The target was a bacterial HhH-GPD domain-containing protein: MQENHLKKLKAKIRRVTSLLERAYGIPRRERRGDPLDVLIQTILSQNTNDRNRDLAYDRLKARFPFWKDILRAKTGEIARAIRPGGLANQKAKRIRDLLQWIEDRQGEIELYFLRKMGSEEIQETFGTLKGIGPKTLACLLLFGLGREAFPVDTHILRIGKRLGFIPERLDAEKAHPWMVPLVPKGKSLSLHLNLIQFGRSICRAKNPKCEFCFLRGECLYVRRAVHRDHQAN

The starting binder was a 117-residue nanobody: QVQLQESGGGLVQPGGSLRLSCAASGSDIGNSLVGWYRQAPGKQREPVAISFPGDGLEYAEPVKGRFTISRDNAQNKVYLQMNSLKPEDTAVYYCWLEKIGRNRDSWGQGTQVTVSS

Here is the predicted structure of the unmutated complex.
């Protein structure tokens, strides 16, 4: 990426970050989540919606108040608890394997030791663990540890392509490393959460509310639609 | 279930002013998009103004500079101050609310605004 193009992208994303904060506010993190809770919730979120993920998590905590109880349980018991989230047998095995791996490594089922580790070391440590992918690690770093990581979901991918700061050829997995150097320092959480809200409310997949879009002046999607209208008329 | 009730419509001469009010019940508006749409006879419902949960406000081009949307989260109310009214502003005005993260809009019953000499 040429240096001048990089500067233009960073400036665009800084303006987008600021406009989103004006519209939606600056998300205030009351506290960083427990790293283990974040990791479990991320596993439960796979191929499901937020409501069913939250129900699965609540049922899991109700059935197994202590994480160590899960290690004593049969996979079928875990799967029944998390069934609302879908893929219950697969997720149950991953959760149990993860908790066993933590206990084997630390003697306790907790991840607070990660707060003393660098982000690269964490990625290397978890990169060898089956079932833990780049998106899951980015969520752990951002939400569990407050680090500058930038998970890219379907809303962020769509918005980034429409506004022109994510290349059309990239999928979500490749867009994550693309975005990290472009995000203003200290703004990963704000930009991530506010882009998702923007994607749910204004820049929807279907029938975007472009007439209410405060980013319209910088949007390639809107600019292309205007050019088509002038050419057709 | 969110319920929206508009008031403040009526008949006014060109150049006049009206203030629309919308009372929301059944949910707190603080984390919602709130706004106003309008529908003139024989036309499609069109956006007028929107208030974001933070400080963001957006207006349709025909009303910029003349209309001001505001909200009172403590009283659960949304307002539309309409100044320098034109005959083209004649429409039924609808209060609108959308909770972010839900796929359902809530609409009021509408209030008639008529701008005529």
């Amino acid at each position: 990426m040429q240096e001048n193009h990089l500067k233009k992208l960073k400036a665009k994303i800084r303006r987008v970050t600021s406009l989103l904060e004006r519209a939606y506010g600056i998300p205030r993190r009351e506290r960083r989540g427990d790293p283990l809770d974040v990791l479990i919730q991320t596993i439960l979120s796979q191929n499901t919606n937020d409501r069913n993920r939250d129900l699965a998590y609540d049922r899991l905590k109700a059935r197994f108040p202590f994480w160590k109880d899960i290690l004593r349980a049969k996979t079928g018991e875990i799967a029944r608890a998390i069934r609302p989230g879908g893929l219950a047998n697969q997720k149950a095995k991953r959760i149990r394997d993860l908790l066993q791996w933590i206990e084997d490594r630390q003697g306790e089922i907790e991840l607070y030791f990660l707060r003393k580790m660098g982000s690269e070391e964490i990625q290397e440590t978890f990169g060898t663990l089956k079932g833990i992918g780049p998106k899951t690690l980015a969520c752990l770093l951002l939400f569990g540890l407050g680090r500058e990581a930038f998970p890219v979901d379907t809303h962020i991918l769509r918005i980034g392509k429409r506004l022109g700061f994510i290349p059309e050829r990239l999928d979500a997995e490749k867009a994550h490393p693309w975005m990290v150097p472009l995000v203003p320092k200290g703004k990963s959480l704000s930009l991530h959460l506010n882009l998702i809200q923007f994607g749910r409310s204004i820049c929807r997949a279907k029938n975007p509310k472009c007439e209410f879009c405060f980013l319209r002046g910088e949007c390639l999607y809107v600019r292309r639609a205007v050019h088509r209208d002038h050419q057709a008329n | 279930q969110v319920q929206l009730q508009e008031s403040g419509g009526g008949l006014v001469q060109p150049g006049g002013s009206l203030r629309l009010s919308c009372a929301a019940s059944g949910s707190d508006i603080g984390n919602s998009l709130v706004g106003w749409y309008r529908q003139a006879p024989g036309k499609q419902r069109e956006p007028v103004a929107i208030s974001f949960p933070g400080d963001g406000l957006e207006y349709a081009e025909p009303v910029k500079g003349r209309f001001t949307i505001s909200r009172d989260n403590a009283q659960n109310k949304v307002y539309l101050q309409m100044n320098s009214l034109k005959p083209e502003d004649t429409a039924v005005y609808y209060c609108w609310l959308e909770k972010i993260g839900r796929n359902r809009d809530s609409w009021g019953q509408g209030t008639q605004v008529t701008v005529s000499s």

Numbering ran sequentially along each chain rather than following an antibody scheme. All structures and binding changes here were computed predictions, not observations.

The site joined two stretches of the target: a helix end at R22–Y24, and a helix carrying Q197–I202 that led into a loop with K209, F212 and F214. The binder's CDR2 lay against R22–Y24, I202 and the two phenylalanines, its framework also touched F212, and CDR3 reached Y24, Q197 and K209. The starting design was the first running best.

## Round 1: E58I

The binder's E58, in CDR2, packed against target F212 and F214. E58I was predicted to weaken binding sharply. No reliable bound structure emerged, so contacts could not explain why a hydrophobic side chain fared poorly beside two aromatic rings.

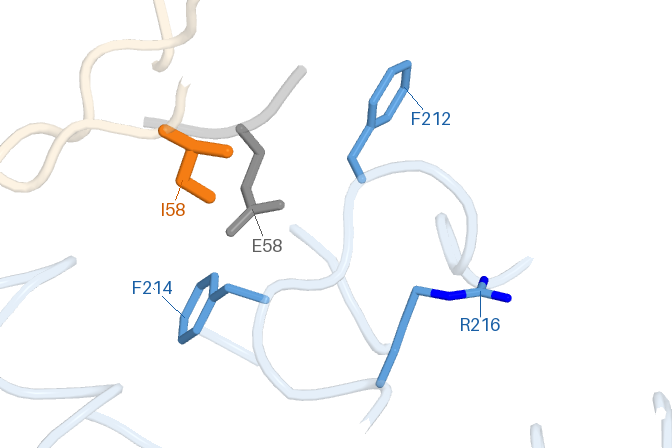
E58I near target F212, F214 and R216, with the old side chain gray, the new one orange and target residues blue. Dashes in these pictures mark polar contacts in a single prediction; the text counts only contacts that most of the models share.

## Round 2: E58L

The same glutamate became leucine. Predicted binding again fell steeply, and the model could not place the binder with confidence. Simply adding hydrophobicity here did not suit the starting design.

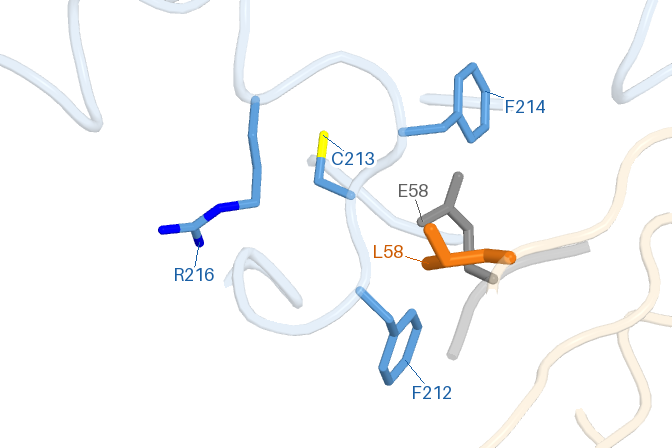
E58L near target F212, C213, F214 and R216.

## Round 3: F52S, G54S, E58K, D105A

Besides E58, these substitutions replaced F52, nestled among target A23, Y24, I202 and F214; G54, whose backbone hydrogen-bonded to A23; and CDR3's D105, which grazed K209. The combination was predicted to weaken binding greatly. Its placement was uncertain, and no single substitution could be blamed.

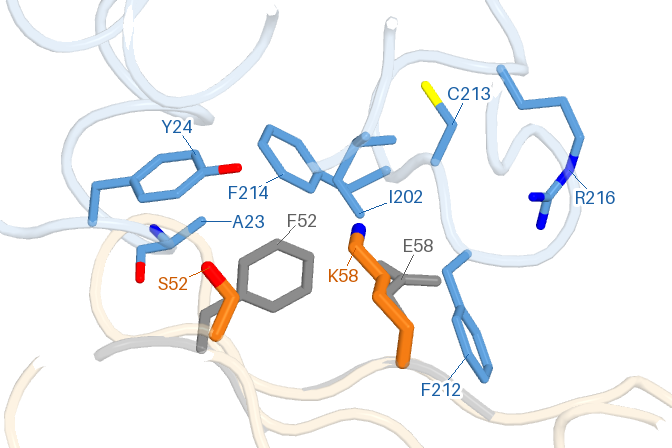
F52S and E58K laid onto the earlier pose, with target A23, Y24, I202, F212 and F214.

## Round 4: G56L

CDR2's G56 made only a backbone hydrogen bond to target R22. G56L was predicted to strengthen binding and became the running best.

Leucine kept that bond and packed against R22, A23 and F214, probably covering nonpolar surface that glycine had left open. Binder D55 also gained a salt bridge with R22. Binder E58 lost contact with F212, and framework K64 no longer sat near the like-charged target R216.

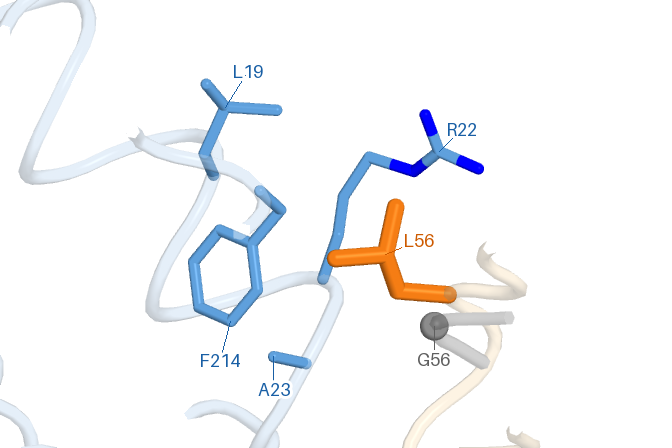
G56L beside target L19, R22, A23 and F214.

## Round 5: F52H

The binder's F52 bridged both stretches of the site, touching A23, Y24, I202 and F214. Histidine was predicted to weaken binding severely and gave no dependable complex. A smaller, more polar ring probably suited this hydrophobic pocket poorly.

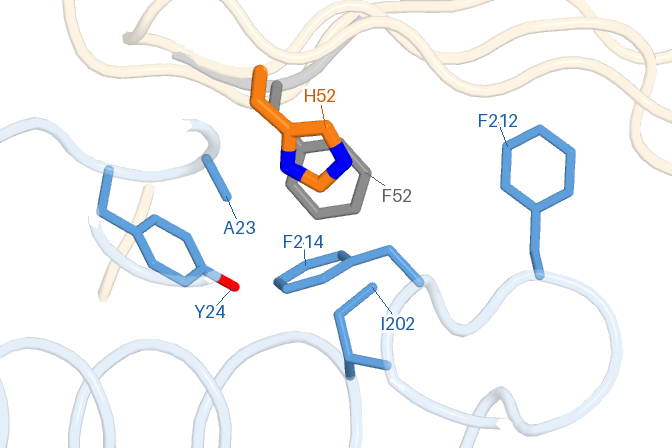
F52H among target A23, Y24, I202, F212 and F214.

## Round 6: F52I

Isoleucine was tried in the same pocket. A large loss of binding was predicted, with the binder's position unresolved. Hydrophobicity alone seemed insufficient, suggesting that phenylalanine's size and flat shape mattered.

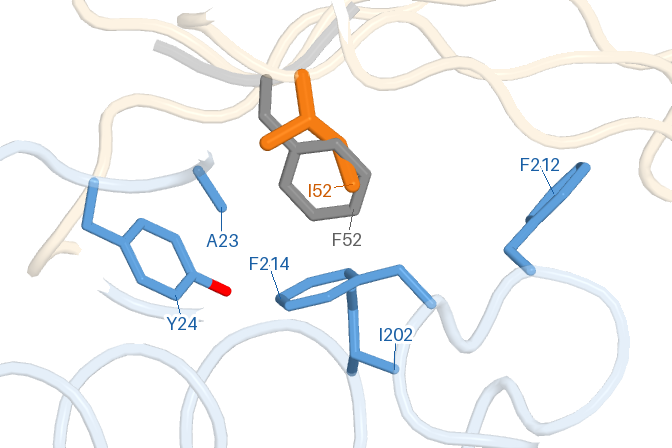
F52I among target A23, Y24, I202, F212 and F214.

## Round 7: G54D

Binder G54 met target A23 through its backbone. G54D was predicted to weaken binding. Aspartate kept the hydrogen bond and added packing against Y24 and G25, so lost contacts were not the explanation. Placing a charge against the helix end, or giving up glycine's flexibility, may have been costly.

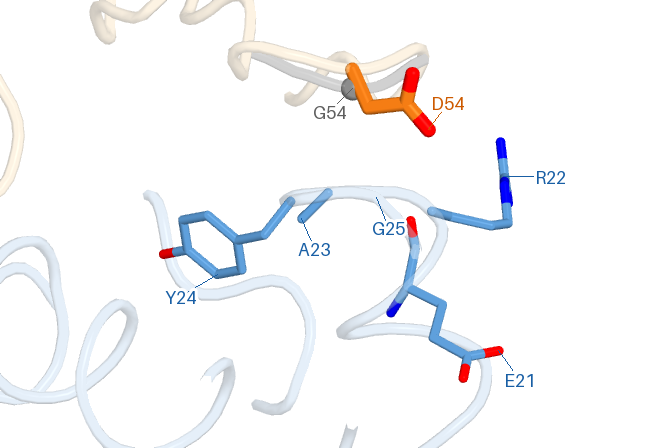
G54D beside target R22, A23, Y24 and G25.

## Round 8: F52H, G54I, I100N, G101P

Two CDR2 positions changed, F52 in its pocket and G54 beside target A23. So did CDR3's I100, which packed against Y24, Q197 and S201, and G101, which brushed R200. Together the substitutions were predicted to weaken binding markedly.

The binder adopted a different pose. Its H52 hydrogen-bonded to S201, while I54 took over contacts with A23, I202 and F214. N100 touched L193, and P101 touched L193, I196 and Q197. These new contacts apparently did not make up for the original fit.

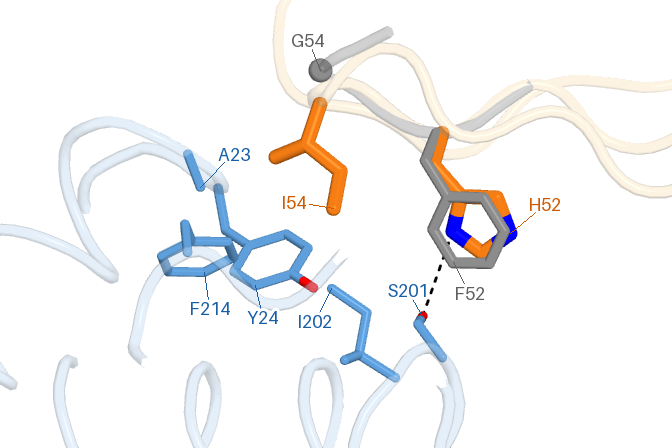
F52H and G54I, with the old binder laid onto the new pose, near target A23, Y24, S201, I202 and F214.

## Round 9: D105Y

Binder D105 had only a glancing contact with target K209. D105Y left predicted binding essentially unchanged and was not carried forward. Tyrosine hydrogen-bonded to R204 and K209 and packed against the lysine, perhaps just offsetting the loss of a negative charge near this basic pair.

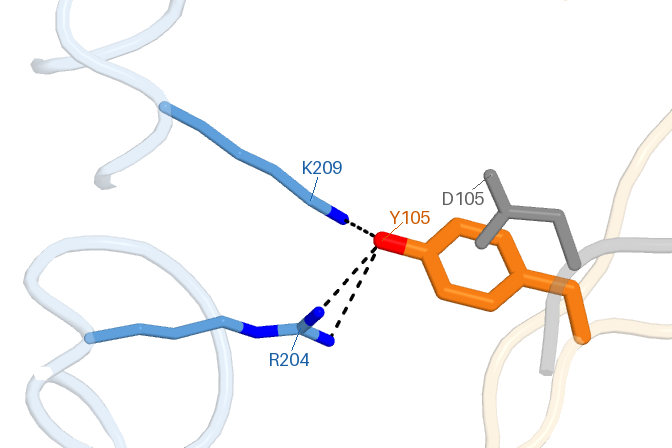
D105Y beside target R204 and K209.

## Round 10: E58I, E98H, N103D, R104D

In the running best, E58 touched target F214. In CDR3, E98 formed salt bridges with R204 and K209, N103 skimmed R204, and R104 had no consistent partner. The four substitutions were predicted to strengthen binding, and all entered the running best.

I58 packed against F212, H98 rested on S201, and D103 lightly touched R200, while D104 remained without a steady contact. Binder G101 gained backbone hydrogen bonds to Q197 and R200, and D105 formed a salt bridge with R204, although framework Y37 lost its packing on F212. A more acidic CDR3 may have settled better against this basic surface, but no substitution could be credited individually. Given round 1, the effect of E58I evidently depended on the surrounding sequence.

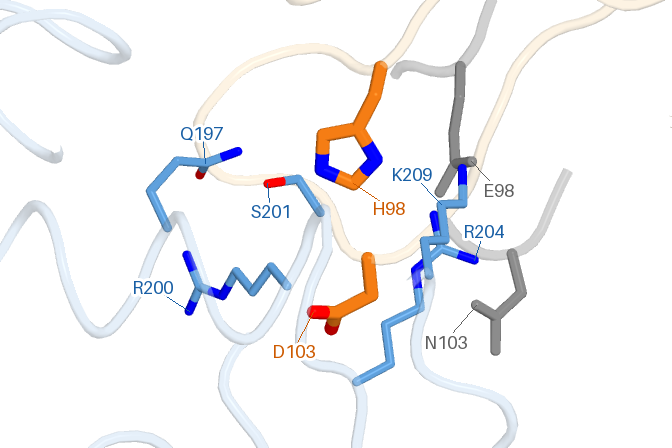
E98H and N103D near target Q197, R200, S201, R204 and K209.

## Round 11: F52I, G54V, L56F, I58K

All four lay in CDR2: F52 in the pocket, G54 bonded to target A23, L56 against R22, A23 and F214, and I58 on F212. The model predicted much weaker binding.

I52 no longer reached I202, V54 packed against A23 and Y24 without the backbone bond, F56 lost its packing on R22, and K58 still touched F212. Binder D55 also lost its backbone bond to R22, and I100 left Y24. The loop's close fit to the helix end had probably been disrupted.

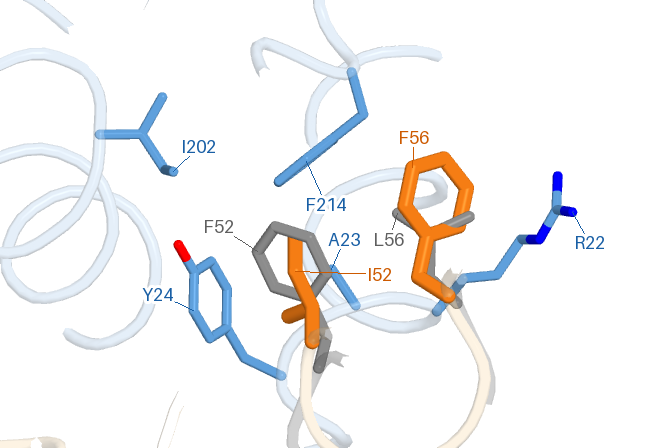
F52I and L56F with target R22, A23, Y24, I202 and F214.

## Round 12: I50L, P53R, L56R, Y59L

Binder I50 packed against target F212, and L56 against R22, A23 and F214. P53 made only light contact with A23 and Y24, as did Y59 with F212. This set was predicted to weaken binding heavily and yielded no trustworthy pose. Two new arginines near R22 might have been repelled, though that remained conjecture.

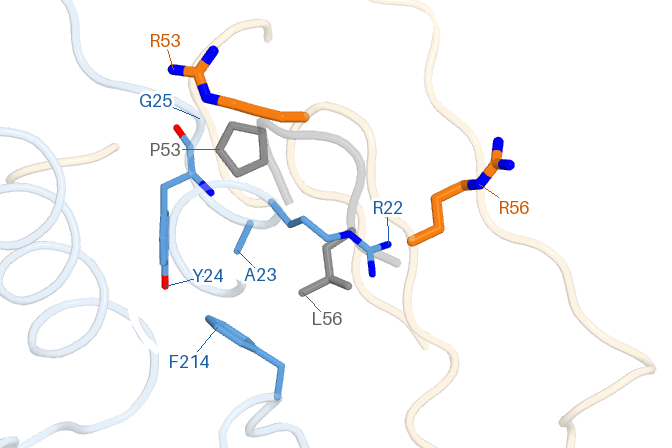
L56R and P53R laid onto the earlier pose, beside target R22, A23, Y24, G25 and F214.

## Round 13: I50R, D55Y, L56R, G101D

Binder I50 and L56 were replaced along with D55, which held target R22 by a backbone bond and a salt bridge, and G101, which hydrogen-bonded to Q197 and R200. Predicted binding dropped sharply, and the model settled on no clear arrangement. Charging two hydrophobic positions while removing R22's acidic partner was a plausible cause.

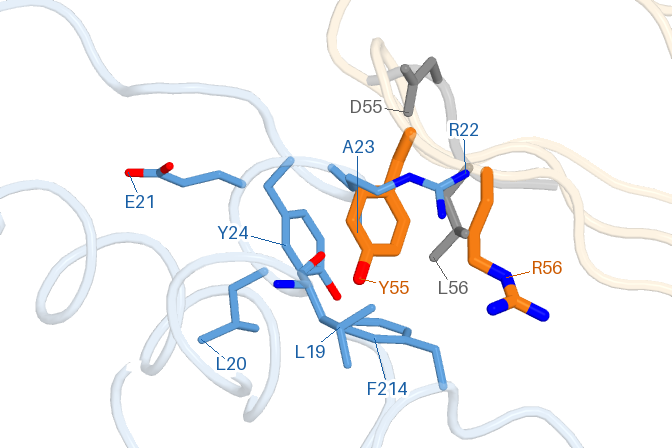
L56R and D55Y laid onto the earlier pose, near target R22, A23, Y24 and F214.

## Round 14: L56V

Binder L56 covered target R22, A23 and F214. Valine was predicted to leave binding about the same, so leucine stayed. V56 retained R22 and A23 but fell short of F214, and binder G101 lost its bond to R200. Covering the helix end may therefore have mattered more than reaching F214.

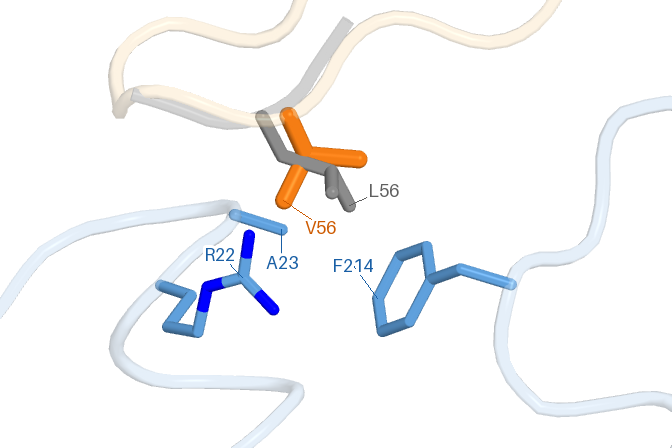
L56V beside target R22, A23 and F214.

## What the target wanted

The best design overall came from round 10 and carried G56L, E58I, E98H, N103D and R104D: QVQLQESGGGLVQPGGSLRLSCAASGSDIGNSLVGWYRQAPGKQREPVAISFPGDLLIYAEPVKGRFTISRDNAQNKVYLQMNSLKPEDTAVYYCWLHKIGRDDDSWGQGTQVTVSS

It was predicted to bind far more strongly than the start, with a confidently modelled interface.

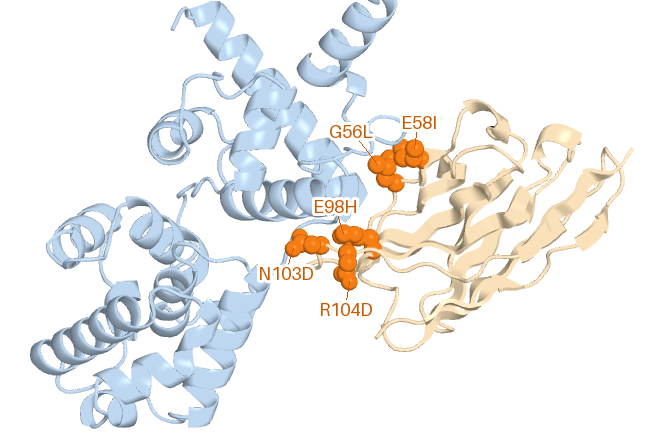
The final complex, with the target pale blue, the binder pale orange and side chains that differ from the start as orange spheres.

The predictions favored a binder anchored by phenylalanine at 52, among target A23, Y24, I202 and F214. Around it they favored glycine at 54, aspartate at 55 paired with R22, and leucine or valine at 56. Binder P47, I50 and I58 covered F212, although isoleucine at 58 was favored only alongside other substitutions.

In the preferred CDR3, H98 lay on S201, I100 packed against Y24 and Q197, and G101 offered its backbone to Q197 and R200. D105 paired with R204 and K209, though tyrosine did about as well in an earlier background.

The predictions argued against replacing F52 with a smaller or more polar residue, and against aspartate at 54. Less certainly, because these were tried only in combination, they disfavored adding positive charges to CDR2.